Scientist: The target is an HTH marR-type domain-containing protein from Actinomycetes: MCQGGAVSDDDLPFLLLAAGNAVVESVQSAMQAHGFEDIRPAHGFAFVRISGPGCTLVDLAEHMGMTKQSTSTLVAELERKGYVARSPHPLDGRAFLIQLTERGVAATVAATEATSGVVRRWRRELGAGHVEALTADLRVIAREGRVRPTW

The starting design is a 73-residue minibinder: MSNLSEAEKEFLIAEIKHVLRRFKAQIKITEKEVEQAKEDGDDEEVKELLEEFEKKKREIEKEYLELIEELLQ

The predicted pose of the binder on its target:
């Protein structure tokens, strides 16, 4: 129900998708400017869980909604690219601890800053009060959904 | 004063190193973004970037001090 000259309530779902795509494009452009050109949204989702003290493969698989095998493949890719490292878990000798490297930390910070930049632009365009209201409404609407990066 | 195990001390030290790595990265990223905003003549963006950095700095400093206190306990 997308029409070139008219805006209606039927457009809202498509506008939400378009806004989401615009966020992804803005973040990826900013990441490339900081030297992180080989990172996908799924990688960013993984970095959130790995941050700080790290996590096990089981923890990461649960966070990602992926099998252990698929998660292991993702971790191996990130390790090869220098974003994560594995070591024996200091509190559970039967498990490996997956942690961000210095490059992985920098990539995570760059992604966070890029996201903040998008929100700063929205605040300037819409007003802080409208962004706050939009956030509250989206929390209600999206509460059952999981963000699953398709890319 | 608590008597942390060696494994618990290693975990806290790793967390502290992560906080320091985050702060180092935050400084570098913010400097580049401020430089770009100045080149663009976007004074409002420069102001907002510096304000957000100061807020993040305080949060990171608090996190660092809490971890150091826990390690020394």
């Amino acid at each position: 129900m997308c029409q070139g000259g008219a805006v209606s309530d039927d457009d809202l779902p498509f506008l939400l998708l378009a806004a989401g795509n615009a966020v992804v494009e803005s973040v990826q452009s900013a990441m490339q400017a900081h030297g992180f050109e080989d990172i996908r949204p799924a990688h960013g989702f993984a970095f959130v869980r790995i941050s700080g003290p790290g996590c096990t493969l089981v923890d990461l698989a649960e966070h990602m909604g992926m099998t252990k095998q698929s998660t292991s493949t993702l971790v191996a890719e990130l390790e090869r690219k220098g974003y994560v490292a594995r070591s024996p878990h200091p509190l559970d000798g039967r498990a490996f601890l997956i942690q961000l490297t210095e490059r992985g930390v920098a990539a995570t910070v760059a992604a966070t800053e890029a996201t903040s930049g998008v929100v700063r632009r929205w605040r300037r365009e819409l007003g802080a009060g409208h962004v706050e209201a939009l956030t509250a409404d989206l929390r209600v609407i999206a509460r059952e959904g999981r963000v699953r990066p398709t890319w | 004063m608590s008597n942390l195990s060696e494994a618990e001390k290693e975990f806290l030290i790793a967390e502290i190193k992560h906080v320091l790595r985050r702060f180092k990265a935050q400084i570098k990223i913010t400097e580049k973004e401020v430089e770009q905003a100045k080149e663009d003549g976007d004074d409002e963006e420069v102001k907002e970037l510096l304000e957000e950095f100061e807020k993040k700095k305080r949060e990171i400093e608090k996190e660092y001090l809490e971890l150091i206190e826990e390690l020394l306990q």

Where do they meet?

Colleague: The binder's first helix runs from the target's loop around P53, across V105, A106 and V109, to H34 and E113. Acidic residues in its second helix and connecting loop face the target's R120 and R124. All structures and binding outcomes here are predictions, with no measured affinities behind them.

Scientist: We begin with A7->G, where the binder's alanine only grazes target P90 and L91. What happens?

Colleague: The modelled interface improves, making this the current lead. Glycine also just grazes them, but binder E10 now meets target P90, and F11 meets target H89. Removing the methyl may let the helix settle against that loop.

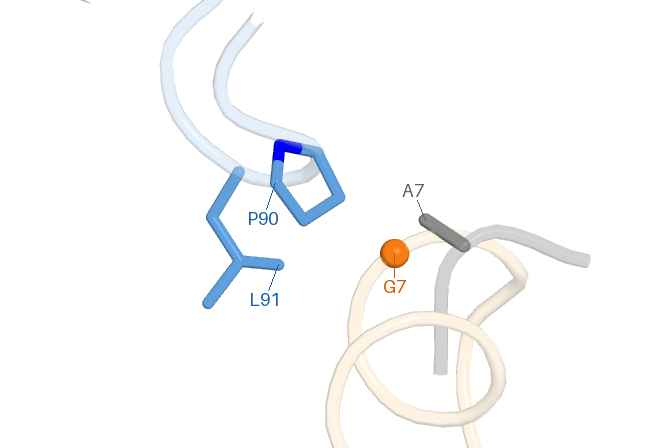
A7->G beside target P90 and L91, with the old side chain gray, the new one orange and target residues blue. Only one of the repeated predictions is pictured each time, with dashes for its possible hydrogen bonds; the discussion ignores those that don't recur across predictions.

Scientist: Next is E10->D + Q26->H + K56->P. E10 rests on target P90, Q26 touches target V109 and hydrogen-bonds to E113, and K56 forms a salt bridge with that glutamate.

Colleague: Predicted binding is much weaker. H26 preserves the glutamine's contacts, but D10 and P56 lose theirs. Proline may also distort the second helix, though the effects cannot be separated.

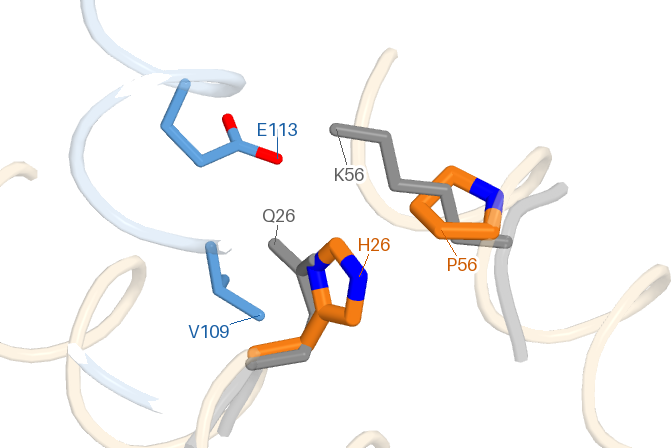
Q26->H and K56->P near target V109 and E113.

Scientist: What about H18->N? The histidine lies against target S51, G52 and V105, hydrogen-bonding to the G52 backbone.

Colleague: That is predicted to be harmful. Asparagine loses the hydrogen bond and only skims target G52 and V105. It is probably too short to replace the ring.

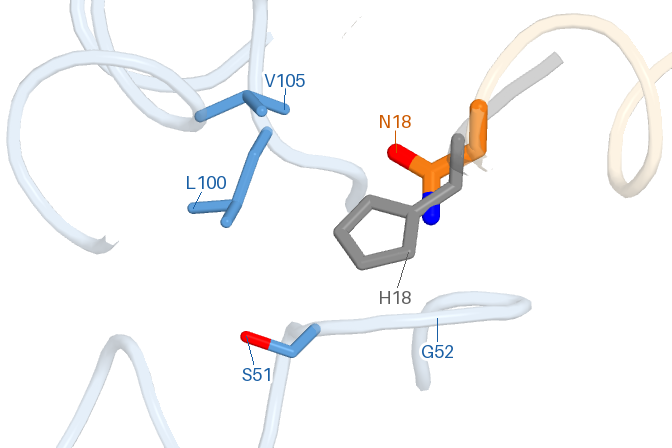
H18->N with target S51, G52, L100 and V105.

Scientist: And E15->S + K17->R + E33->D? E15 touches target P53, K17 has no stable partner, and E33 hydrogen-bonds to target H34 while sitting near the like-charged E113.

Colleague: Predicted binding is stronger, and all three substitutions enter the current lead. S15 still touches target P53, R17 brushes Q99, and D33 keeps both the hydrogen bond and the nearby like charge. Binder R21 and K24 gain packing against target E102, which may help, but no single substitution can take the credit.

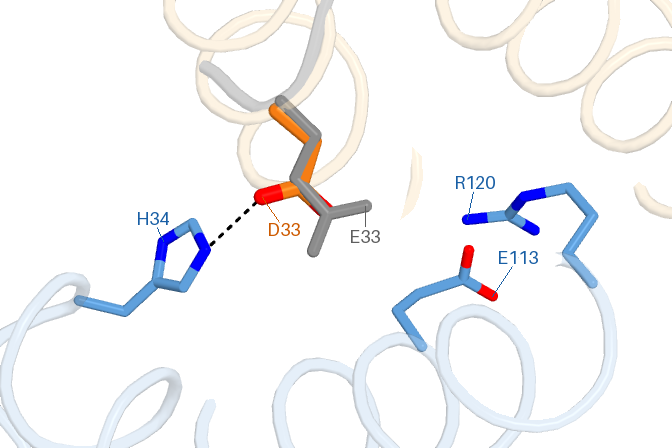
E33->D among target H34, E113 and R120.

Scientist: Take E8->D + I29->V + E44->A. E8 is at the edge of target L91, I29 nestles among target H34, V109, A110 and E113, and E44 leans on target R124.

Colleague: The modelled interface deteriorates sharply, leaving no reliable placement for the binder. Shortening the well-surrounded isoleucine could leave a gap, though the other substitutions may contribute.

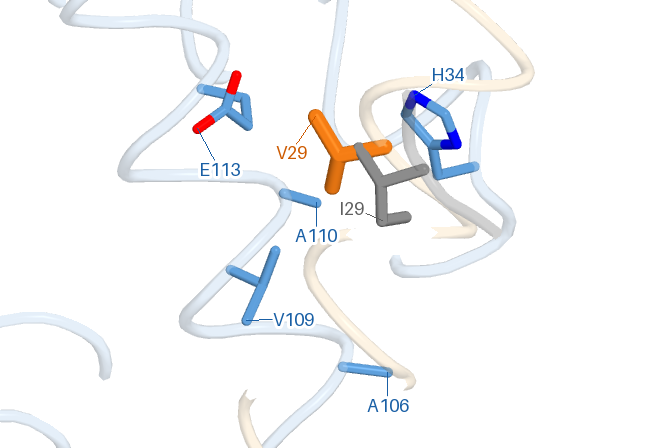
I29->V overlaid on the earlier design's pose, with target H34, A106, V109, A110 and E113.

Scientist: How does S15->I + D42->E fare? S15 contacts target P53, and D42 makes a salt bridge with target R124.

Colleague: The pair is predicted to be harmful. I15 still contacts the proline, but E42 has no lasting partner. The loop's salt bridge may depend on side-chain length as well as charge.

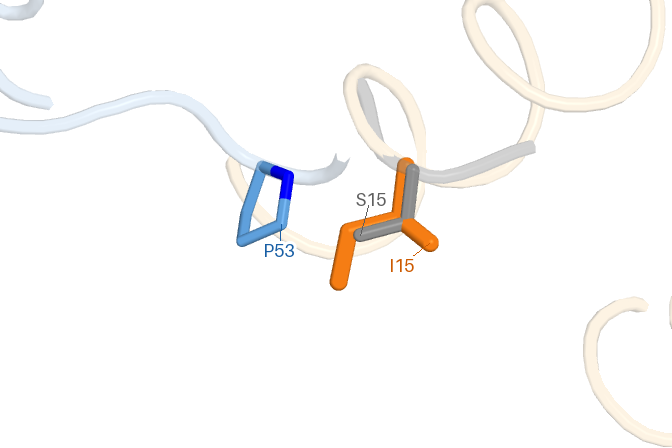
S15->I beside target P53.

Scientist: Consider A14->N, where the alanine sits against target P53.

Colleague: It is predicted to be harmless, and the current lead stays. Asparagine keeps that contact and adds a hydrogen bond to target Q99, perhaps worth little more than the bonds to water it replaces.

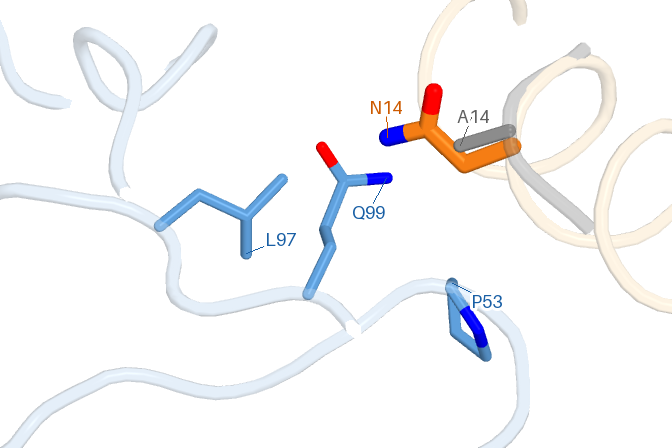
A14->N with target P53, L97 and Q99.

Scientist: Now H18->R + K32->P + E45->D. H18 holds target S51 and G52, K32 touches target H34 and hydrogen-bonds to the target's A33 backbone, and E45 pairs with target R120 and R124.

Colleague: Predicted binding falls steeply, and the model cannot settle on a pose. Proline lacks the backbone NH that helical hydrogen bonding needs, so it is one suspect, but the other substitutions also alter interface residues.

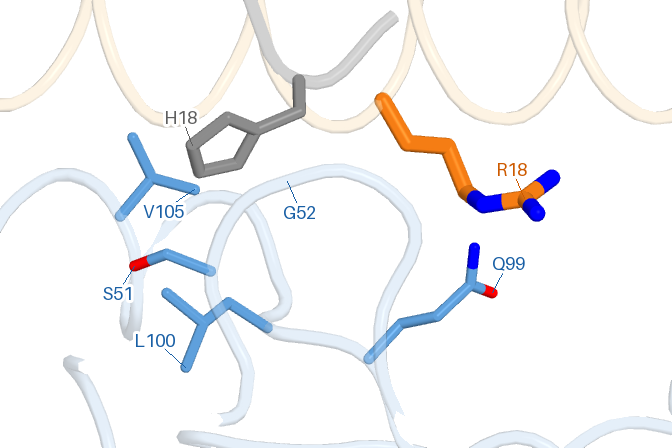
H18->R overlaid on the earlier design's pose, with target S51, G52, Q99, L100 and V105.

Scientist: What of Q26->L + L65->K? Q26 hydrogen-bonds to target E113, while L65 has no regular contact with the target.

Colleague: Predicted binding is about the same, so neither is kept. K65 remains uninvolved, and L26 lies against target V109 and E113. Binder D33 and E52 no longer sit close to that glutamate. Added packing and reduced repulsion may offset the lost hydrogen bond.

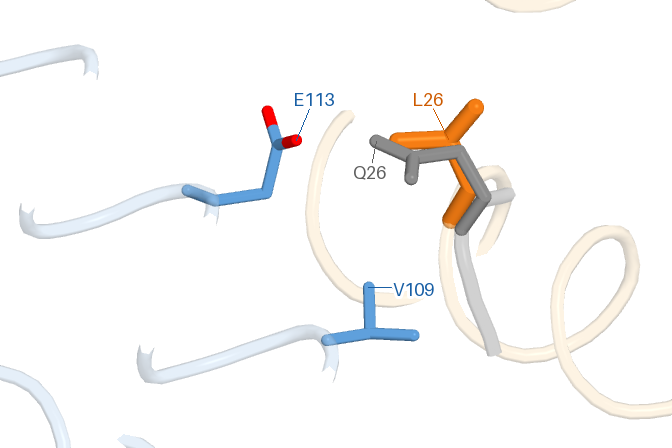
Q26->L beside target V109 and E113.

Scientist: Then E8->Y + A25->V. E8 skirts target L91, and A25 fits against target A106 and V109.

Colleague: This step is predicted to be very harmful. Y8 stays peripheral, V25 also reaches target V105, and binder K24 loses its packing on target E102. A branched side chain may crowd the two helices, although tyrosine's effect is not isolated.

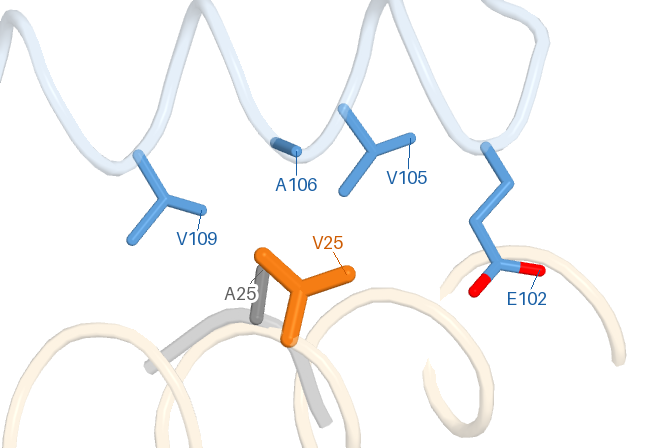
A25->V with target E102, V105, A106 and V109.

Scientist: Suppose we take F11->E + K32->P + E45->R. F11 covers target P53, P90 and L97, K32 engages target A33 and H34, and E45 bridges target R120 and R124.

Colleague: The modelled interface deteriorates severely, with no trustworthy pose. Each substitution offers a possible cause: a charge on a hydrophobic patch, a proline in a helix, and an arginine facing arginines.

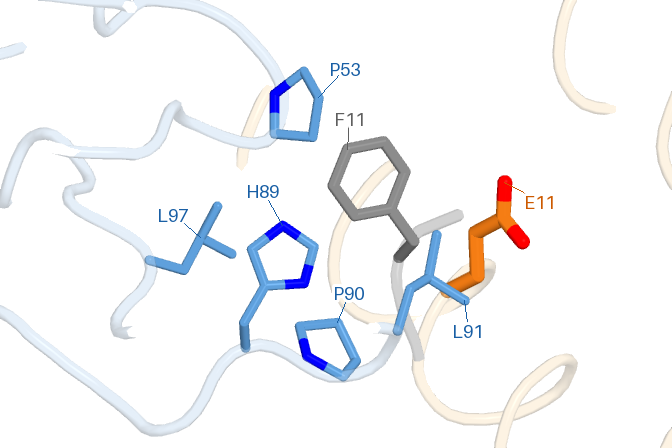
F11->E overlaid on the earlier design's pose, with target P53, H89, P90, L91 and L97.

Scientist: And G7->Q + F11->Q + D42->E? G7 is just within reach of target P90 and L91, F11 covers the hydrophobic patch, and D42 pairs with target R124.

Colleague: Predicted binding is weaker. Q7 gains packing with target L91, but Q11 only brushes target P53, and E42 again loses the salt bridge. Those two losses probably outweigh the gain.

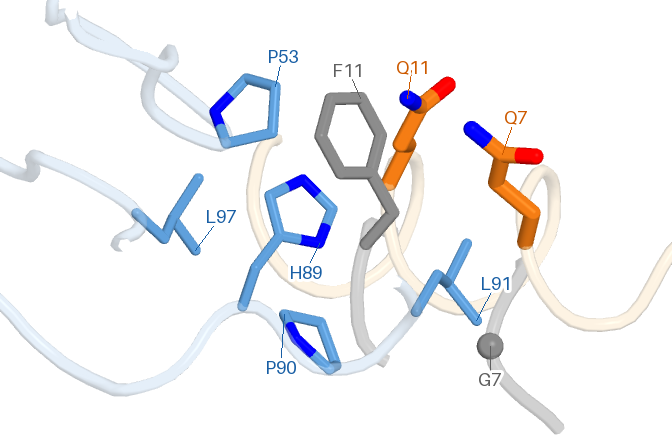
F11->Q and G7->Q with target P53, H89, P90, L91 and L97.

Scientist: What does H18->V + E44->Y do? H18 touches target S51 and hydrogen-bonds to the G52 backbone, and E44 rests on target R124.

Colleague: The modelled interface deteriorates. V18 touches only target G52, and its side chain cannot hydrogen-bond. Y44 still rests on target R124, but binder E45 loses its salt bridge there. Either lost interaction could matter.

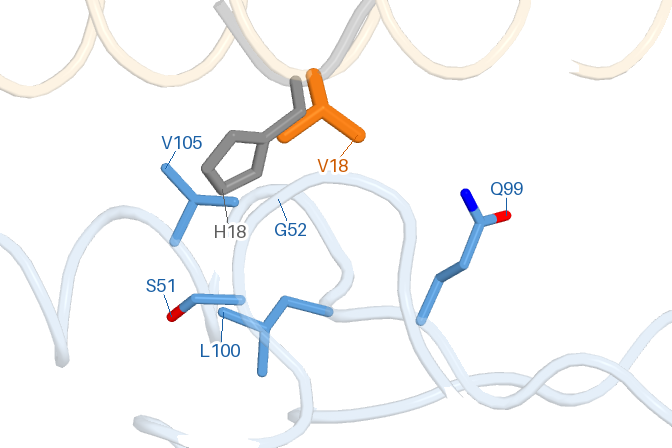
H18->V with target S51, G52, Q99, L100 and V105.

Scientist: Next comes H18->N + K32->A, replacing the histidine at target S51 and G52 and the lysine at target A33 and H34.

Colleague: Together they are predicted to be harmful. N18 touches target G52, A32 hardly reaches target H34, and both hydrogen bonds to the target's backbone disappear. The shorter side chains presumably lack the reach.

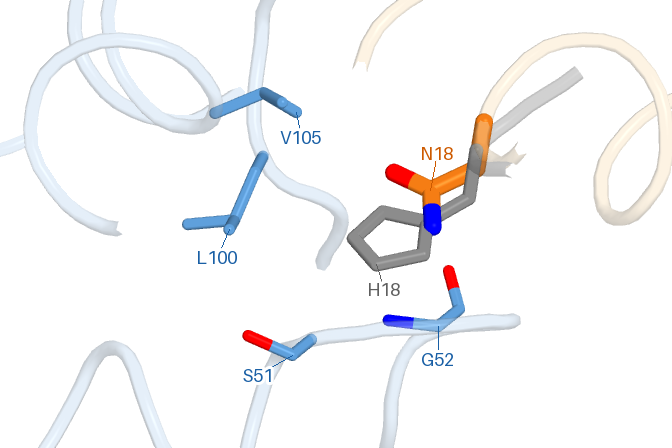
H18->N, from the step with K32->A, near target S51, G52, L100 and V105.

Scientist: How about Q26->K + E45->S + L49->G? Q26 hydrogen-bonds to target E113, E45 pairs with target R120 and R124, and L49 lies against R120.

Colleague: Predicted binding is far weaker, and the binder's position becomes uncertain. Lysine might seem suited to the target's glutamate, but this step also removes an acid and a leucine from beside the arginines, and glycine may loosen the helix.

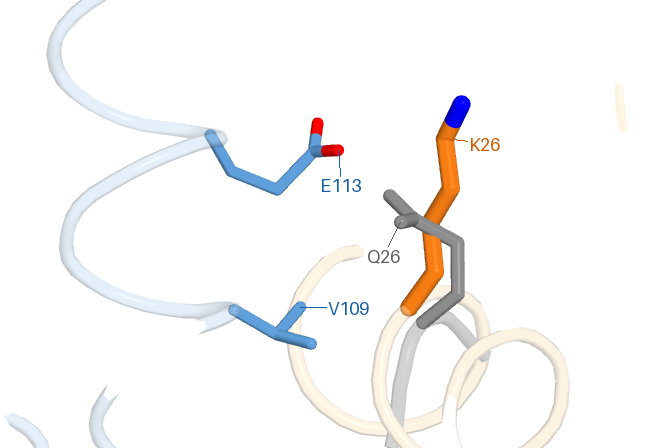
Q26->K overlaid on the earlier design's pose, with target V109 and E113.

Scientist: And H18->N alone in the current lead, where histidine still contacts target S51 and bonds to the G52 backbone?

Colleague: Again predicted binding is weaker. Asparagine touches target G52 without the hydrogen bond, and binder K24 and L49 lose packing on target E102 and R120, respectively. This supports the idea that histidine helps seat the binder.

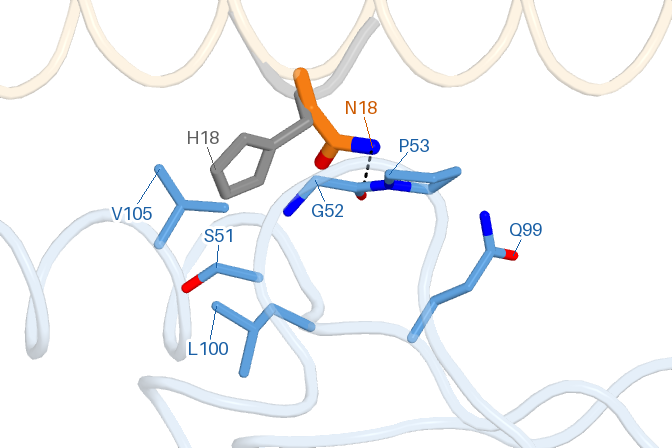
H18->N with target S51, G52, P53, Q99, L100 and V105.

Scientist: What about F11->M + R21->L? F11 lies on target P53, P90 and L97, and R21 on target E102 and V105.

Colleague: The pair is predicted to be helpful and joins the current lead. M11 keeps the ring's partners and adds target H89 and L91, L21 keeps the arginine's, and binder R17 now hydrogen-bonds to the target's L100 backbone. Flexible methionine may follow the loop more closely, and leucine may suit the valine, but their contributions are not separated.

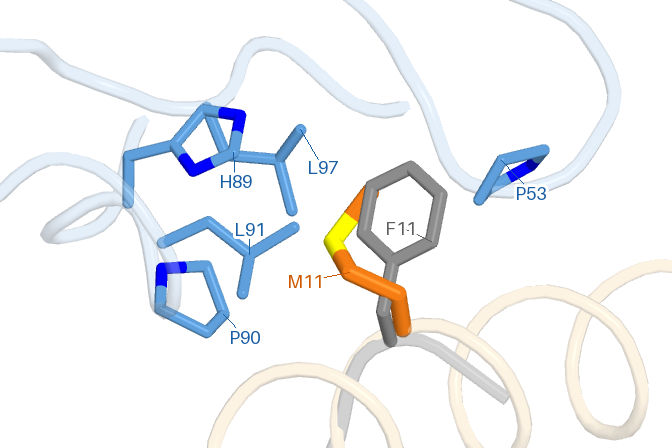
F11->M among target P53, H89, P90, L91 and L97.

Scientist: Which design is best overall?

Colleague: That one, carrying A7->G + F11->M + E15->S + K17->R + R21->L + E33->D. Its modelled interface is confident and far better than the starting one. Its sequence is: MSNLSEGEKEMLIASIRHVLLRFKAQIKITEKDVEQAKEDGDDEEVKELLEEFEKKKREIEKEYLELIEELLQ

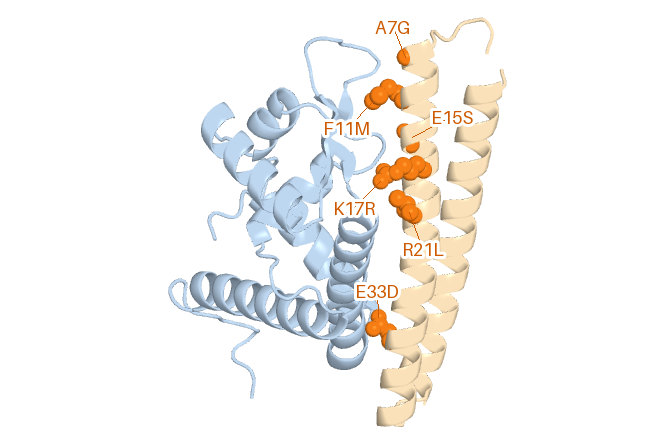
The final complex, with the target pale blue, the binder pale orange and side chains that differ from the start as orange spheres.

Scientist: So what does this target want from a binder?

Colleague: The predictions favor hydrophobic packing along the first helix: methionine at binder position 11 for the target's P53, P90 and L97 patch, leucine at 21 over target V105, a small alanine at 25, and isoleucine at 29 beside target V109 and A110. Glycine suits position 7. Binder H18 anchors the target's G52 backbone, with support from R17 at target L100 and K32 and D33 at target H34. Binder D42, E45, E48 and E52 complement the target's R120 and R124, while K24 and K56 pair with target E102 and E113.

The clearest thing to avoid is replacing H18. On evidence from combined substitutions, the predictions also disfavor polar residues at 11, more bulk at 25, less at 29, lengthening D42, altering E45, and placing proline in either helix.